# Reading a minibinder interface on a phage tail assembly protein

Target, a phage tail assembly protein: MTMLRIEHDFTLPVGLLGDDGTLHRDGTMRLATAADEILPLADPRVQRNPAYLSVILLSRVVTRVGAVETVTPRTIETLFAADLAHLQDLYNRINSVDEPDSATEGSCPNCGEEVRPGHERLGGSADIRSIG

Starting binder: SPEEEREMARAIREGNRRLAALGEGELADTFRRLFRVAVDQVRRRPTRRARGFLRMLGRVARTLYELELAAQ

The predicted pose of the binder on its target:
Amino acid sequence: MTMLRIEHDFTLPVGLLGDDGTLHRDGTMRLATAADEILPLADPRVQRNPAYLSVILLSRVVTRVGAVETVTPRTIETLFAADLAHLQDLYNRINSVDEPDSATEGSCPNCGEEVRPGHERLGGSADIRSIG
Amino acid sequence: SPEEEREMARAIREGNRRLAALGEGELADTFRRLFRVAVDQVRRRPTRRARGFLRMLGRVARTLYELELAAQ
Repeated sequence: MTMLRIEHDFTLPVGLLGDDGTLHRDGTMRLATAADEILPLADPRVQRNPAYLSVILLSRVVTRVGAVETVTPRTIETLFAADLAHLQDLYNRINSVDEPDSATEGSCPNCGEEVRPGHERLGGSADIRSIG
Repeated sequence: SPEEEREMARAIREGNRRLAALGEGELADTFRRLFRVAVDQVRRRPTRRARGFLRMLGRVARTLYELELAAQ
């Protein structure tokens, strides 16, 4: 049985550079609320620059990076590119819990007429195949 | 890979369908611009970052649509 977790640990590929030159790779991200996904659209910086959406959205849900426990948009802006991509992937993964990938294995709602040849329900793993 | 391209095309088609359902307003206009940028980025260079951004926007679109339905 898989319990829903509200907060998830992560390890950044590179890490947030601290004032002392240390790279902080560990941190946490929480699940997004509707407000987290909608309010960034009203931010003037997002309206001027679409790429800034990731910065604002991630700054709301990343709760800690190393010793930084007050994550701001500036915190996200200073991440290396690989770290930003990693956090985007994590965000998409943890917030898709209500959206099973294999639940709709191509079957139509009226699928009494068109049948896929011999396809069994083989989605045995509850974990999603997330690797590309 | 052909499977990734098929999933990407489906995501773009679904996103366009949701855009048509959003109606008018500053948030909807902003989202339409964001979505166009994200699609362009994936079509030019389907990097992990570009695909991740498109998926993130798909979630935002769903949330925006659901809130509009709840407000009727």

All structures and binding effects described here were computed rather than measured.

## Round 1: Leu57 to Tyr

Each round edited the best design so far, called the parent, beginning with the starting binder. Its Leu57, in helix 3, rested against target Leu53 and was changed to Tyr. The variant was predicted to bind more loosely than the parent and was dropped.

Tyr57 found no lasting partner, the binder shifted, and binder Arg33 lost its hydrogen bond to the backbone of target Gln47. A rigid ring with a polar tip may have fitted poorly beside Leu53.

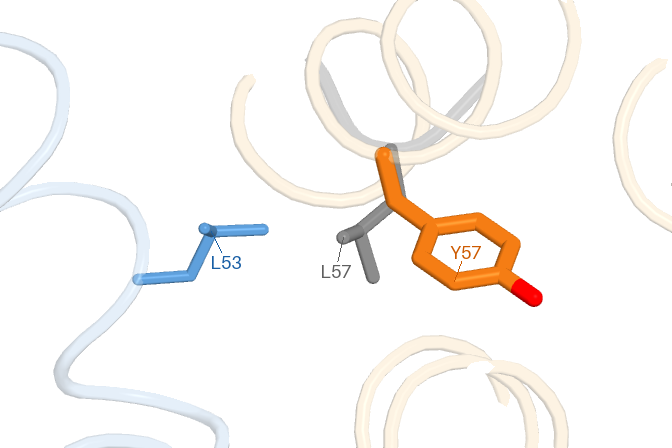
Binder Leu57 to Tyr beside target Leu53, with the old side chain in gray, the new one in orange and the target in blue. Dashes in these pictures mark polar contacts in a single prediction; a bond that most other predictions lack is treated as absent in the text.

## Round 2: Leu64 to Pro

Binder Leu64, which lay against target Ile38 and Leu41 from helix 3, became Pro. The predicted consequence was greatly weakened binding, and Leu stayed.

The variant could not be placed reliably on the target. Proline lacks the backbone NH needed for helical hydrogen bonding, so it probably disrupted the helix that supplied most of the interface.

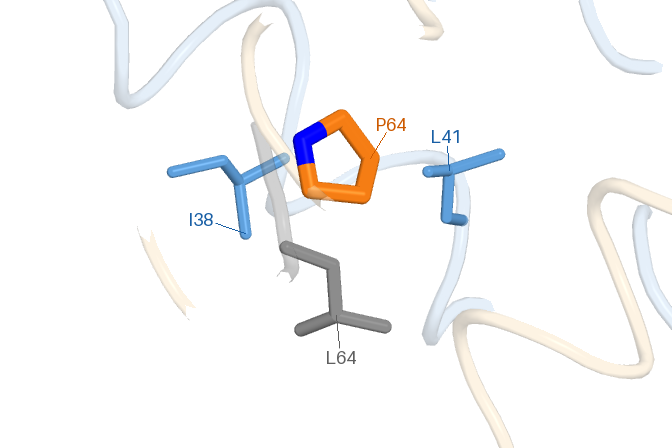
Binder Leu64 to Pro, with target Ile38 and Leu41.

## Round 3: Thr63 to Ile

In helix 3, binder Thr63 touched target Ala34, Glu37 and Ile38 and hydrogen-bonded to Glu37. With Ile in its place, the binder was expected to bind less tightly, so the parent stood.

Ile63 touched the same residues but had no hydroxyl to offer Glu37. The binder also moved, and its Arg62 lost a salt bridge to target Glu99. Losing these polar links probably cost more than the extra nonpolar surface returned.

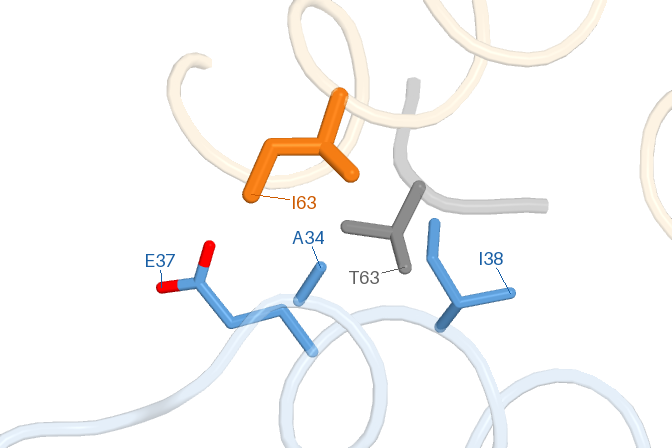
Binder Thr63 to Ile, with target Ala34, Glu37 and Ile38.

## Round 4: Met56 to Leu

Binder Met56, in helix 3, nestled among target Ser54, Leu57, Leu58, Gln88 and Tyr91. Changing it to Leu gave predicted binding that was probably indistinguishable from the parent's, and Met was retained.

Leu56 met target Leu53, Leu57 and Tyr91 and preserved a backbone hydrogen bond to target Asn92. As the binder resettled, the backbone of its Arg49 bonded to target Gln88. The new contacts plausibly offset those given up.

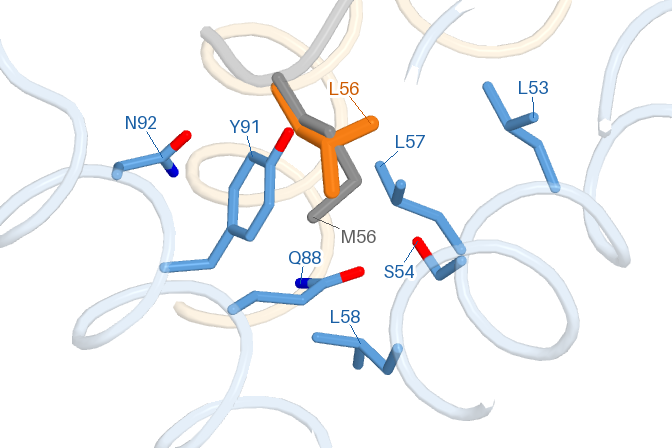
Binder Met56 to Leu, with target Leu53, Ser54, Leu57, Leu58, Gln88, Tyr91 and Asn92.

## Round 5: Gly52 to Ala

Binder Gly52, in helix 3, hydrogen-bonded through its backbone to target Asn92. When Ala was introduced, modelled binding stayed about the same, and the edit was not kept.

The backbone bond survived and Ala52 touched target Gln88, while a shift in pose took binder Arg55 off Asn92. There seemed to be room for a methyl group, but no net reward.

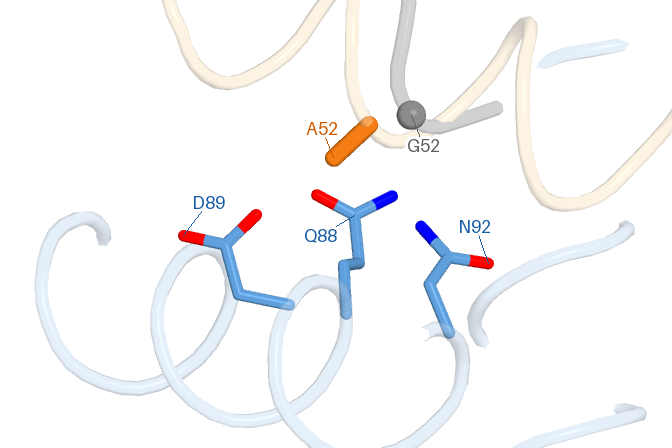
Binder Gly52 to Ala, with target Gln88, Asp89 and Asn92.

## Round 6: Arg55 to His

Binder Arg55, leaning on target Asn92 from helix 3, became His. For predicted binding, the edit was neutral, and the parent remained.

His55 only grazed Asn92, and binder Arg48 no longer packed against target Asp89. The side chain at position 55 apparently contributed little.

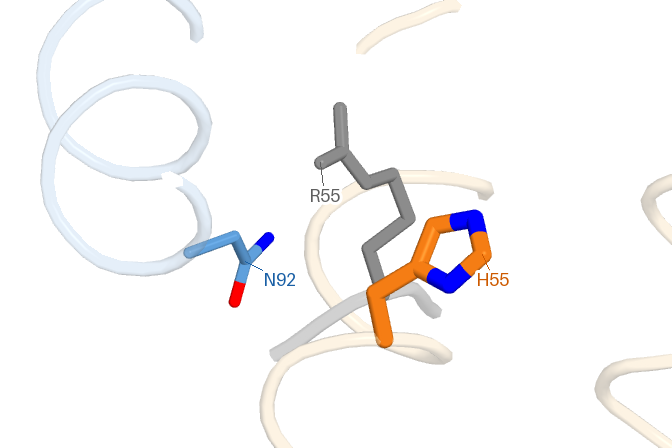
Binder Arg55 to His, with target Asn92.

## Round 7: Leu34 to Ala

Binder Leu34, in helix 2, touched target Val46 and Pro50 and was trimmed to Ala. The variant was predicted to bind more tightly and became the parent.

Binder Ala34 kept only the Pro50 contact. The pose changed, bringing binder Arg33 against target Pro50 and binder Phe53 against target Ala51, although some packing was lost, including binder Val60 on target Leu41. The smaller side chain may have let the binder settle better around Pro50.

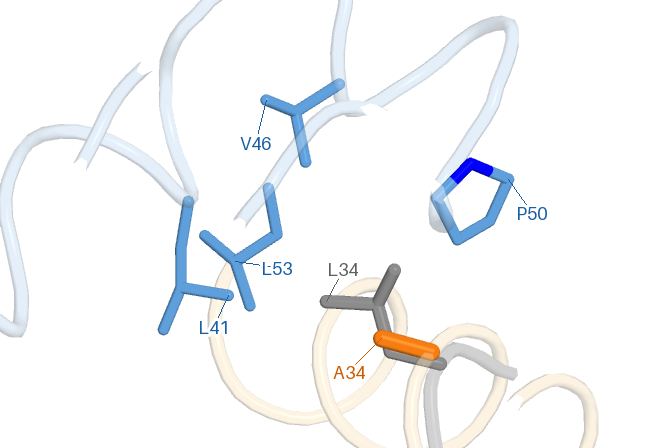
Binder Leu34 to Ala, with target Leu41, Val46, Pro50 and Leu53.

## Round 8: Arg48 to Phe

Early in helix 3, binder Arg48 touched target Ala85 and formed a salt bridge with target Asp89. The computed consequence of changing it to Phe was preserved binding, and Arg stayed.

The ring lay against both residues. In the altered pose, binder Arg49 gained contacts with target Ala85 and Gln88, while binder Phe53 left target Leu53. The added contacts may have compensated for the salt bridge.

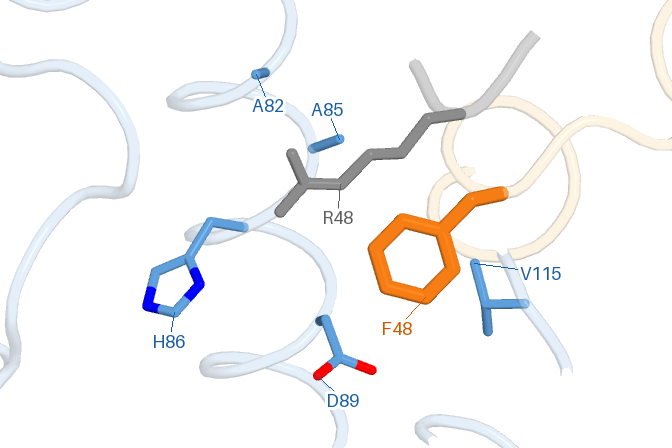
Binder Arg48 to Phe, with target Ala82, Ala85, His86, Asp89 and Val115.

## Round 9: Leu57 to Met

Binder Leu57 still rested on target Leu53 from helix 3. With Met there, the binder was expected to bind more tightly, and the edit joined Ala34 in the parent.

Met57 touched the same leucine, and some packing elsewhere disappeared, so the contacts alone did not explain the gain. Perhaps a flexible, unbranched chain fitted this spot better than branched Leu or bulky Tyr.

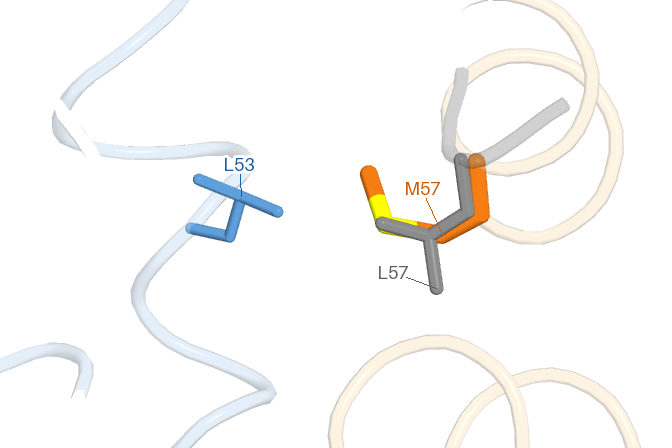
Binder Leu57 to Met, with target Leu53.

## Round 10: Phe31 to Lys

Binder Phe31, in helix 2, contacted target Leu41 and Leu53 and was replaced with Lys. The prediction marked this variant as probably looser than the parent, and it was set aside.

Lys31 reached only Leu41, and binder Thr30 moved from target Gln47 to Leu41. A likely cost was placing a charged group, which prefers water, beside nonpolar leucines.

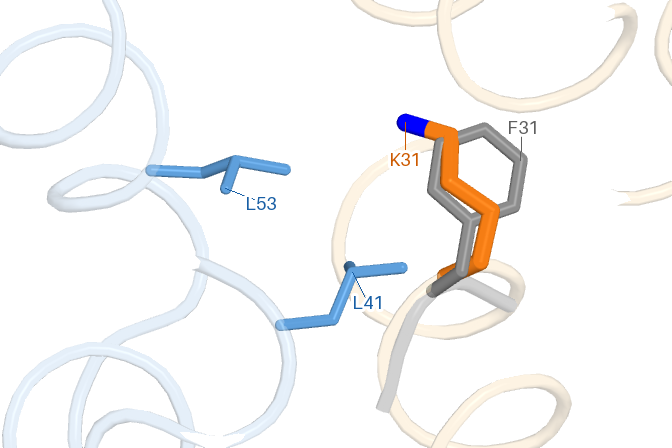
Binder Phe31 to Lys, with target Leu41 and Leu53.

## Round 11: Arg48 to Tyr

Binder Arg48, in helix 3, still touched target Ala85 and paired with target Asp89. When Tyr was introduced, predicted binding hardly changed, so the parent stood.

Tyr48 covered both residues and hydrogen-bonded to Asp89, and binder Arg49 again gained contacts with target Ala85 and Gln88. As with Phe, this arrangement seemed a fair exchange for the charge pair.

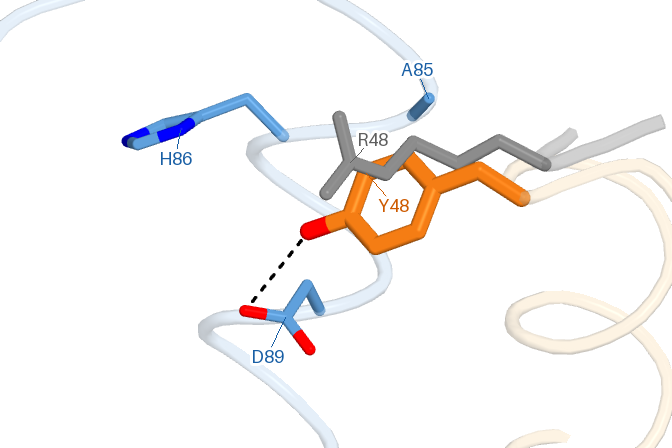
Binder Arg48 to Tyr, with target Ala85, His86 and Asp89.

## Round 12: Leu64 to Val

Binder Leu64, spanning target Ile38 and Leu41 from helix 3, was shortened to Val. For modelled binding, the edit was detrimental, and it was discarded.

Val64 touched Ile38 but fell short of Leu41. Its limited reach, perhaps together with valine's weaker preference for helices, could account for the loss.

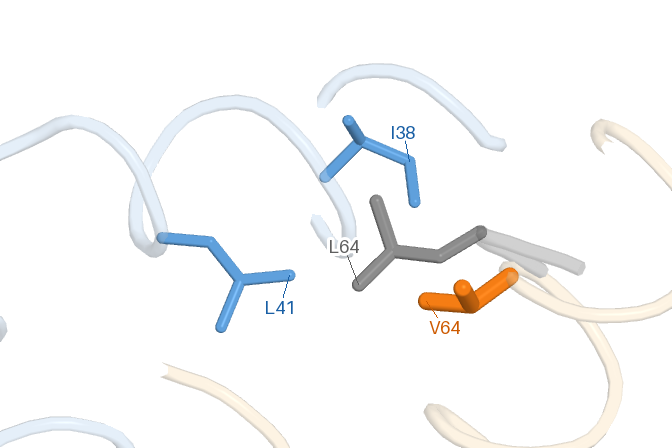
Binder Leu64 to Val, with target Ile38 and Leu41.

## Round 13: Leu64 to Phe

The same binder leucine, against target Ile38 and Leu41, was next enlarged to Phe. Predicted binding was on par with the parent, which kept Leu.

Phe64 reached both residues, while binder Thr63 gained packing on target Glu37 and binder Leu67 on target Ala34. Taken with Pro and Val, this suggested that the position needed a helix-compatible nonpolar residue of sufficient length, with no benefit from further bulk.

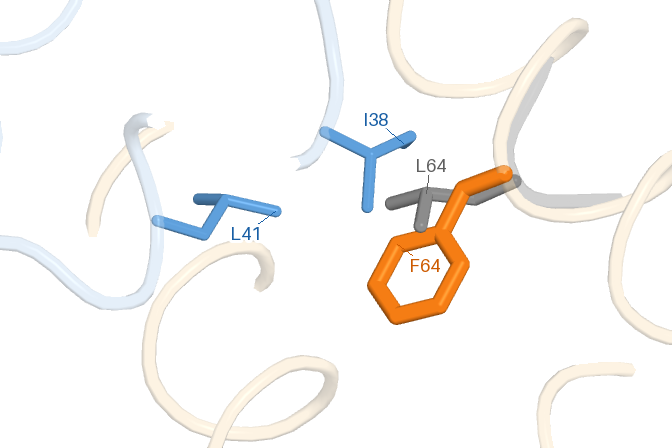
Binder Leu64 to Phe, with target Ile38 and Leu41 and the old binder overlaid on the new pose.

## Round 14: Arg59 to Pro

From helix 3, binder Arg59 formed salt bridges with target Glu37, Asp98 and Glu99, touched target Tyr91 and Asn95, and hydrogen-bonded to the Asn95 backbone. The predicted consequence of changing it to Pro was weakened binding, and Arg was retained.

Pro59 merely brushed Glu37 and Asn95. The lost charge pairing and strain in the helix were both plausible causes, which this edit could not separate.

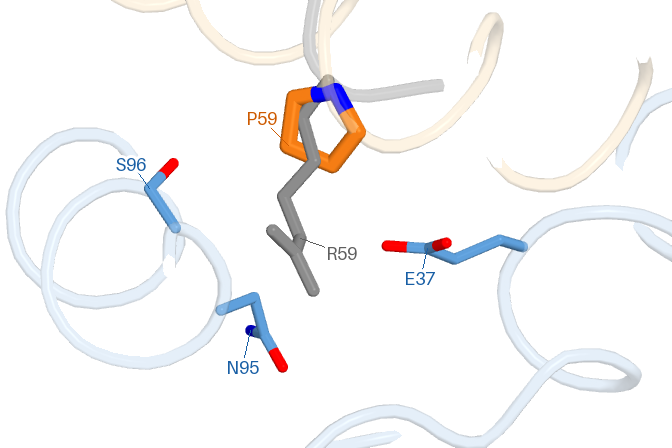
Binder Arg59 to Pro, with target Glu37, Asn95 and Ser96 and the old binder overlaid on the new pose.

## Round 15: Phe31 to Ser

Binder Phe31, in helix 2, still lay against target Leu41 and Leu53. With Ser in its place, the binder was expected to bind more tightly, and this variant became the parent.

Ser31 touched only Leu41. Binder Thr30 and Val60 also closed onto that leucine and binder Arg48 onto target Asp89, though helix 2 gave up some packing at target Gln47 and Pro50. Lys had also lost Leu53, so that loss could not explain their opposite outcomes. A small, uncharged residue may have let its neighbours gather around Leu41.

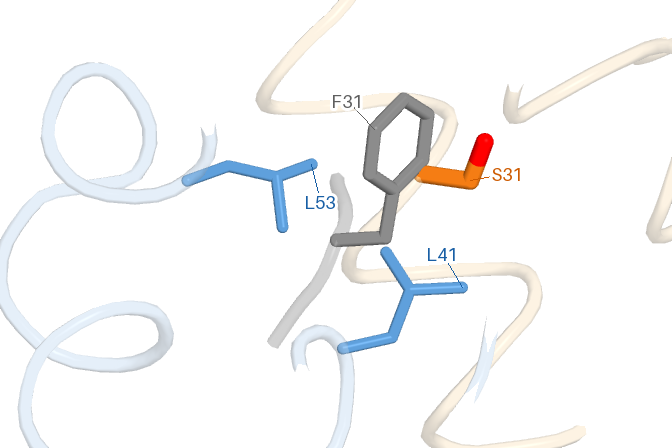
Binder Phe31 to Ser, with target Leu41 and Leu53.

## Round 16: Asn16 to Leu

Binder Asn16, in helix 1, made only glancing contact with target loop residues Ser125 and Ile128 and was changed to Leu. In predicted binding, the variant was probably no different from the parent, and it was not adopted.

The pose shifted, but Leu16 made no consistent contact with the target. The position seemed too peripheral for added hydrophobicity to matter.

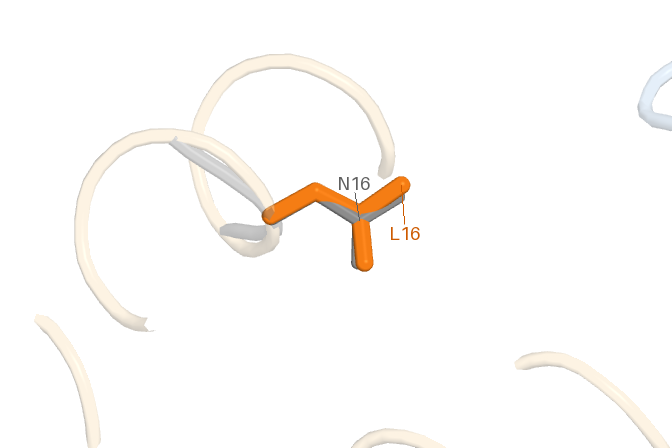
Binder Asn16 to Leu, with the old binder overlaid on the new pose and no target residue near enough to draw.

## Round 17: Arg49 to Tyr

Binder Arg49, in helix 3, lay against target Leu84. When Tyr was introduced, computed binding stayed about the same, and the parent was unchanged.

Tyr49 kept Leu84 and added target Gln88 as the binder shifted. Either an aromatic ring or arginine's hydrocarbon stem could apparently supply the packing here.

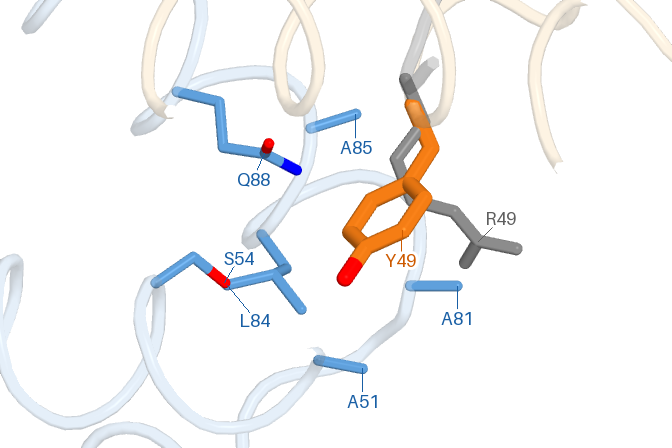
Binder Arg49 to Tyr, with target Ala51, Ser54, Ala81, Leu84, Ala85 and Gln88.

## Round 18: Phe53 to Ser

Binder Phe53, resting on target Ala51 and Ser54 from helix 3, became Ser. For predicted binding, the edit was neutral, and it was not carried forward.

In a shifted pose, Ser53 traded that packing for a hydrogen bond to target Gln88. The polar contact may have made up for the missing ring.

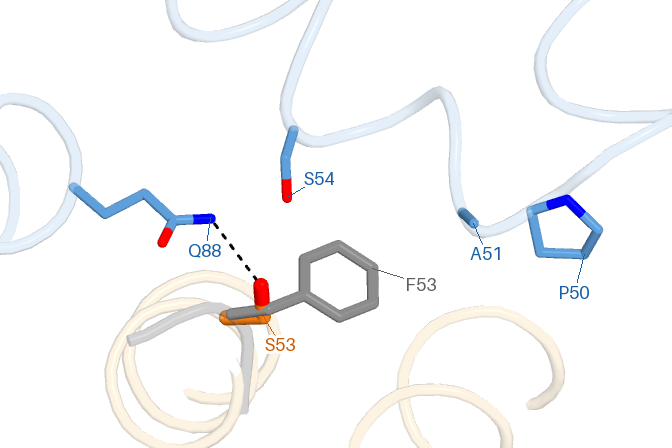
Binder Phe53 to Ser, with target Pro50, Ala51, Ser54 and Gln88.

## The resulting design

The best design of the series came from round 15 and combined Leu34 to Ala, Leu57 to Met and Phe31 to Ser. It was predicted to bind far better than the starting binder, and its interface was modelled with confidence.

Final binder: SPEEEREMARAIREGNRRLAALGEGELADTSRRAFRVAVDQVRRRPTRRARGFLRMMGRVARTLYELELAAQ

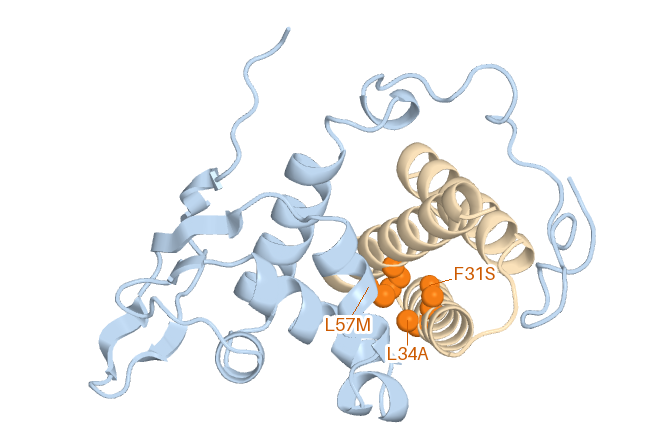
The whole final complex, with the target in pale blue, the binder in pale orange and side chains that differ from the start as orange spheres.

## What this target wants from a binder

The predictions favored an unbroken helix 3 carrying most of the interface. Its nonpolar positions suited Met or Leu at 56, against target Leu57 and Tyr91, flexible Met at 57, against target Leu53, and Leu or Phe at 64, near target Ile38 and Leu41. The target's acidic residues were best met by polar partners, with binder Arg59 bridging Glu37 and Glu99 and binder Thr63 hydrogen-bonding to Glu37. Binder Arg62 also paired with Glu99, though it was never edited.

On helix 2, the predictions favored small, uncharged side chains, namely Ser31 beside target Leu41 and Ala34 near target Pro50. Both outperformed larger residues that touched more of the target. Binder positions 16, 48, 49, 52, 53 and 55 tolerated the replacements tried without predicted gain.

The predictions argued against proline at binder positions 59 and 64, Tyr at 57, Lys at 31, a side chain as short as Val at 64, and trading the hydroxyl at 63 for nonpolar bulk.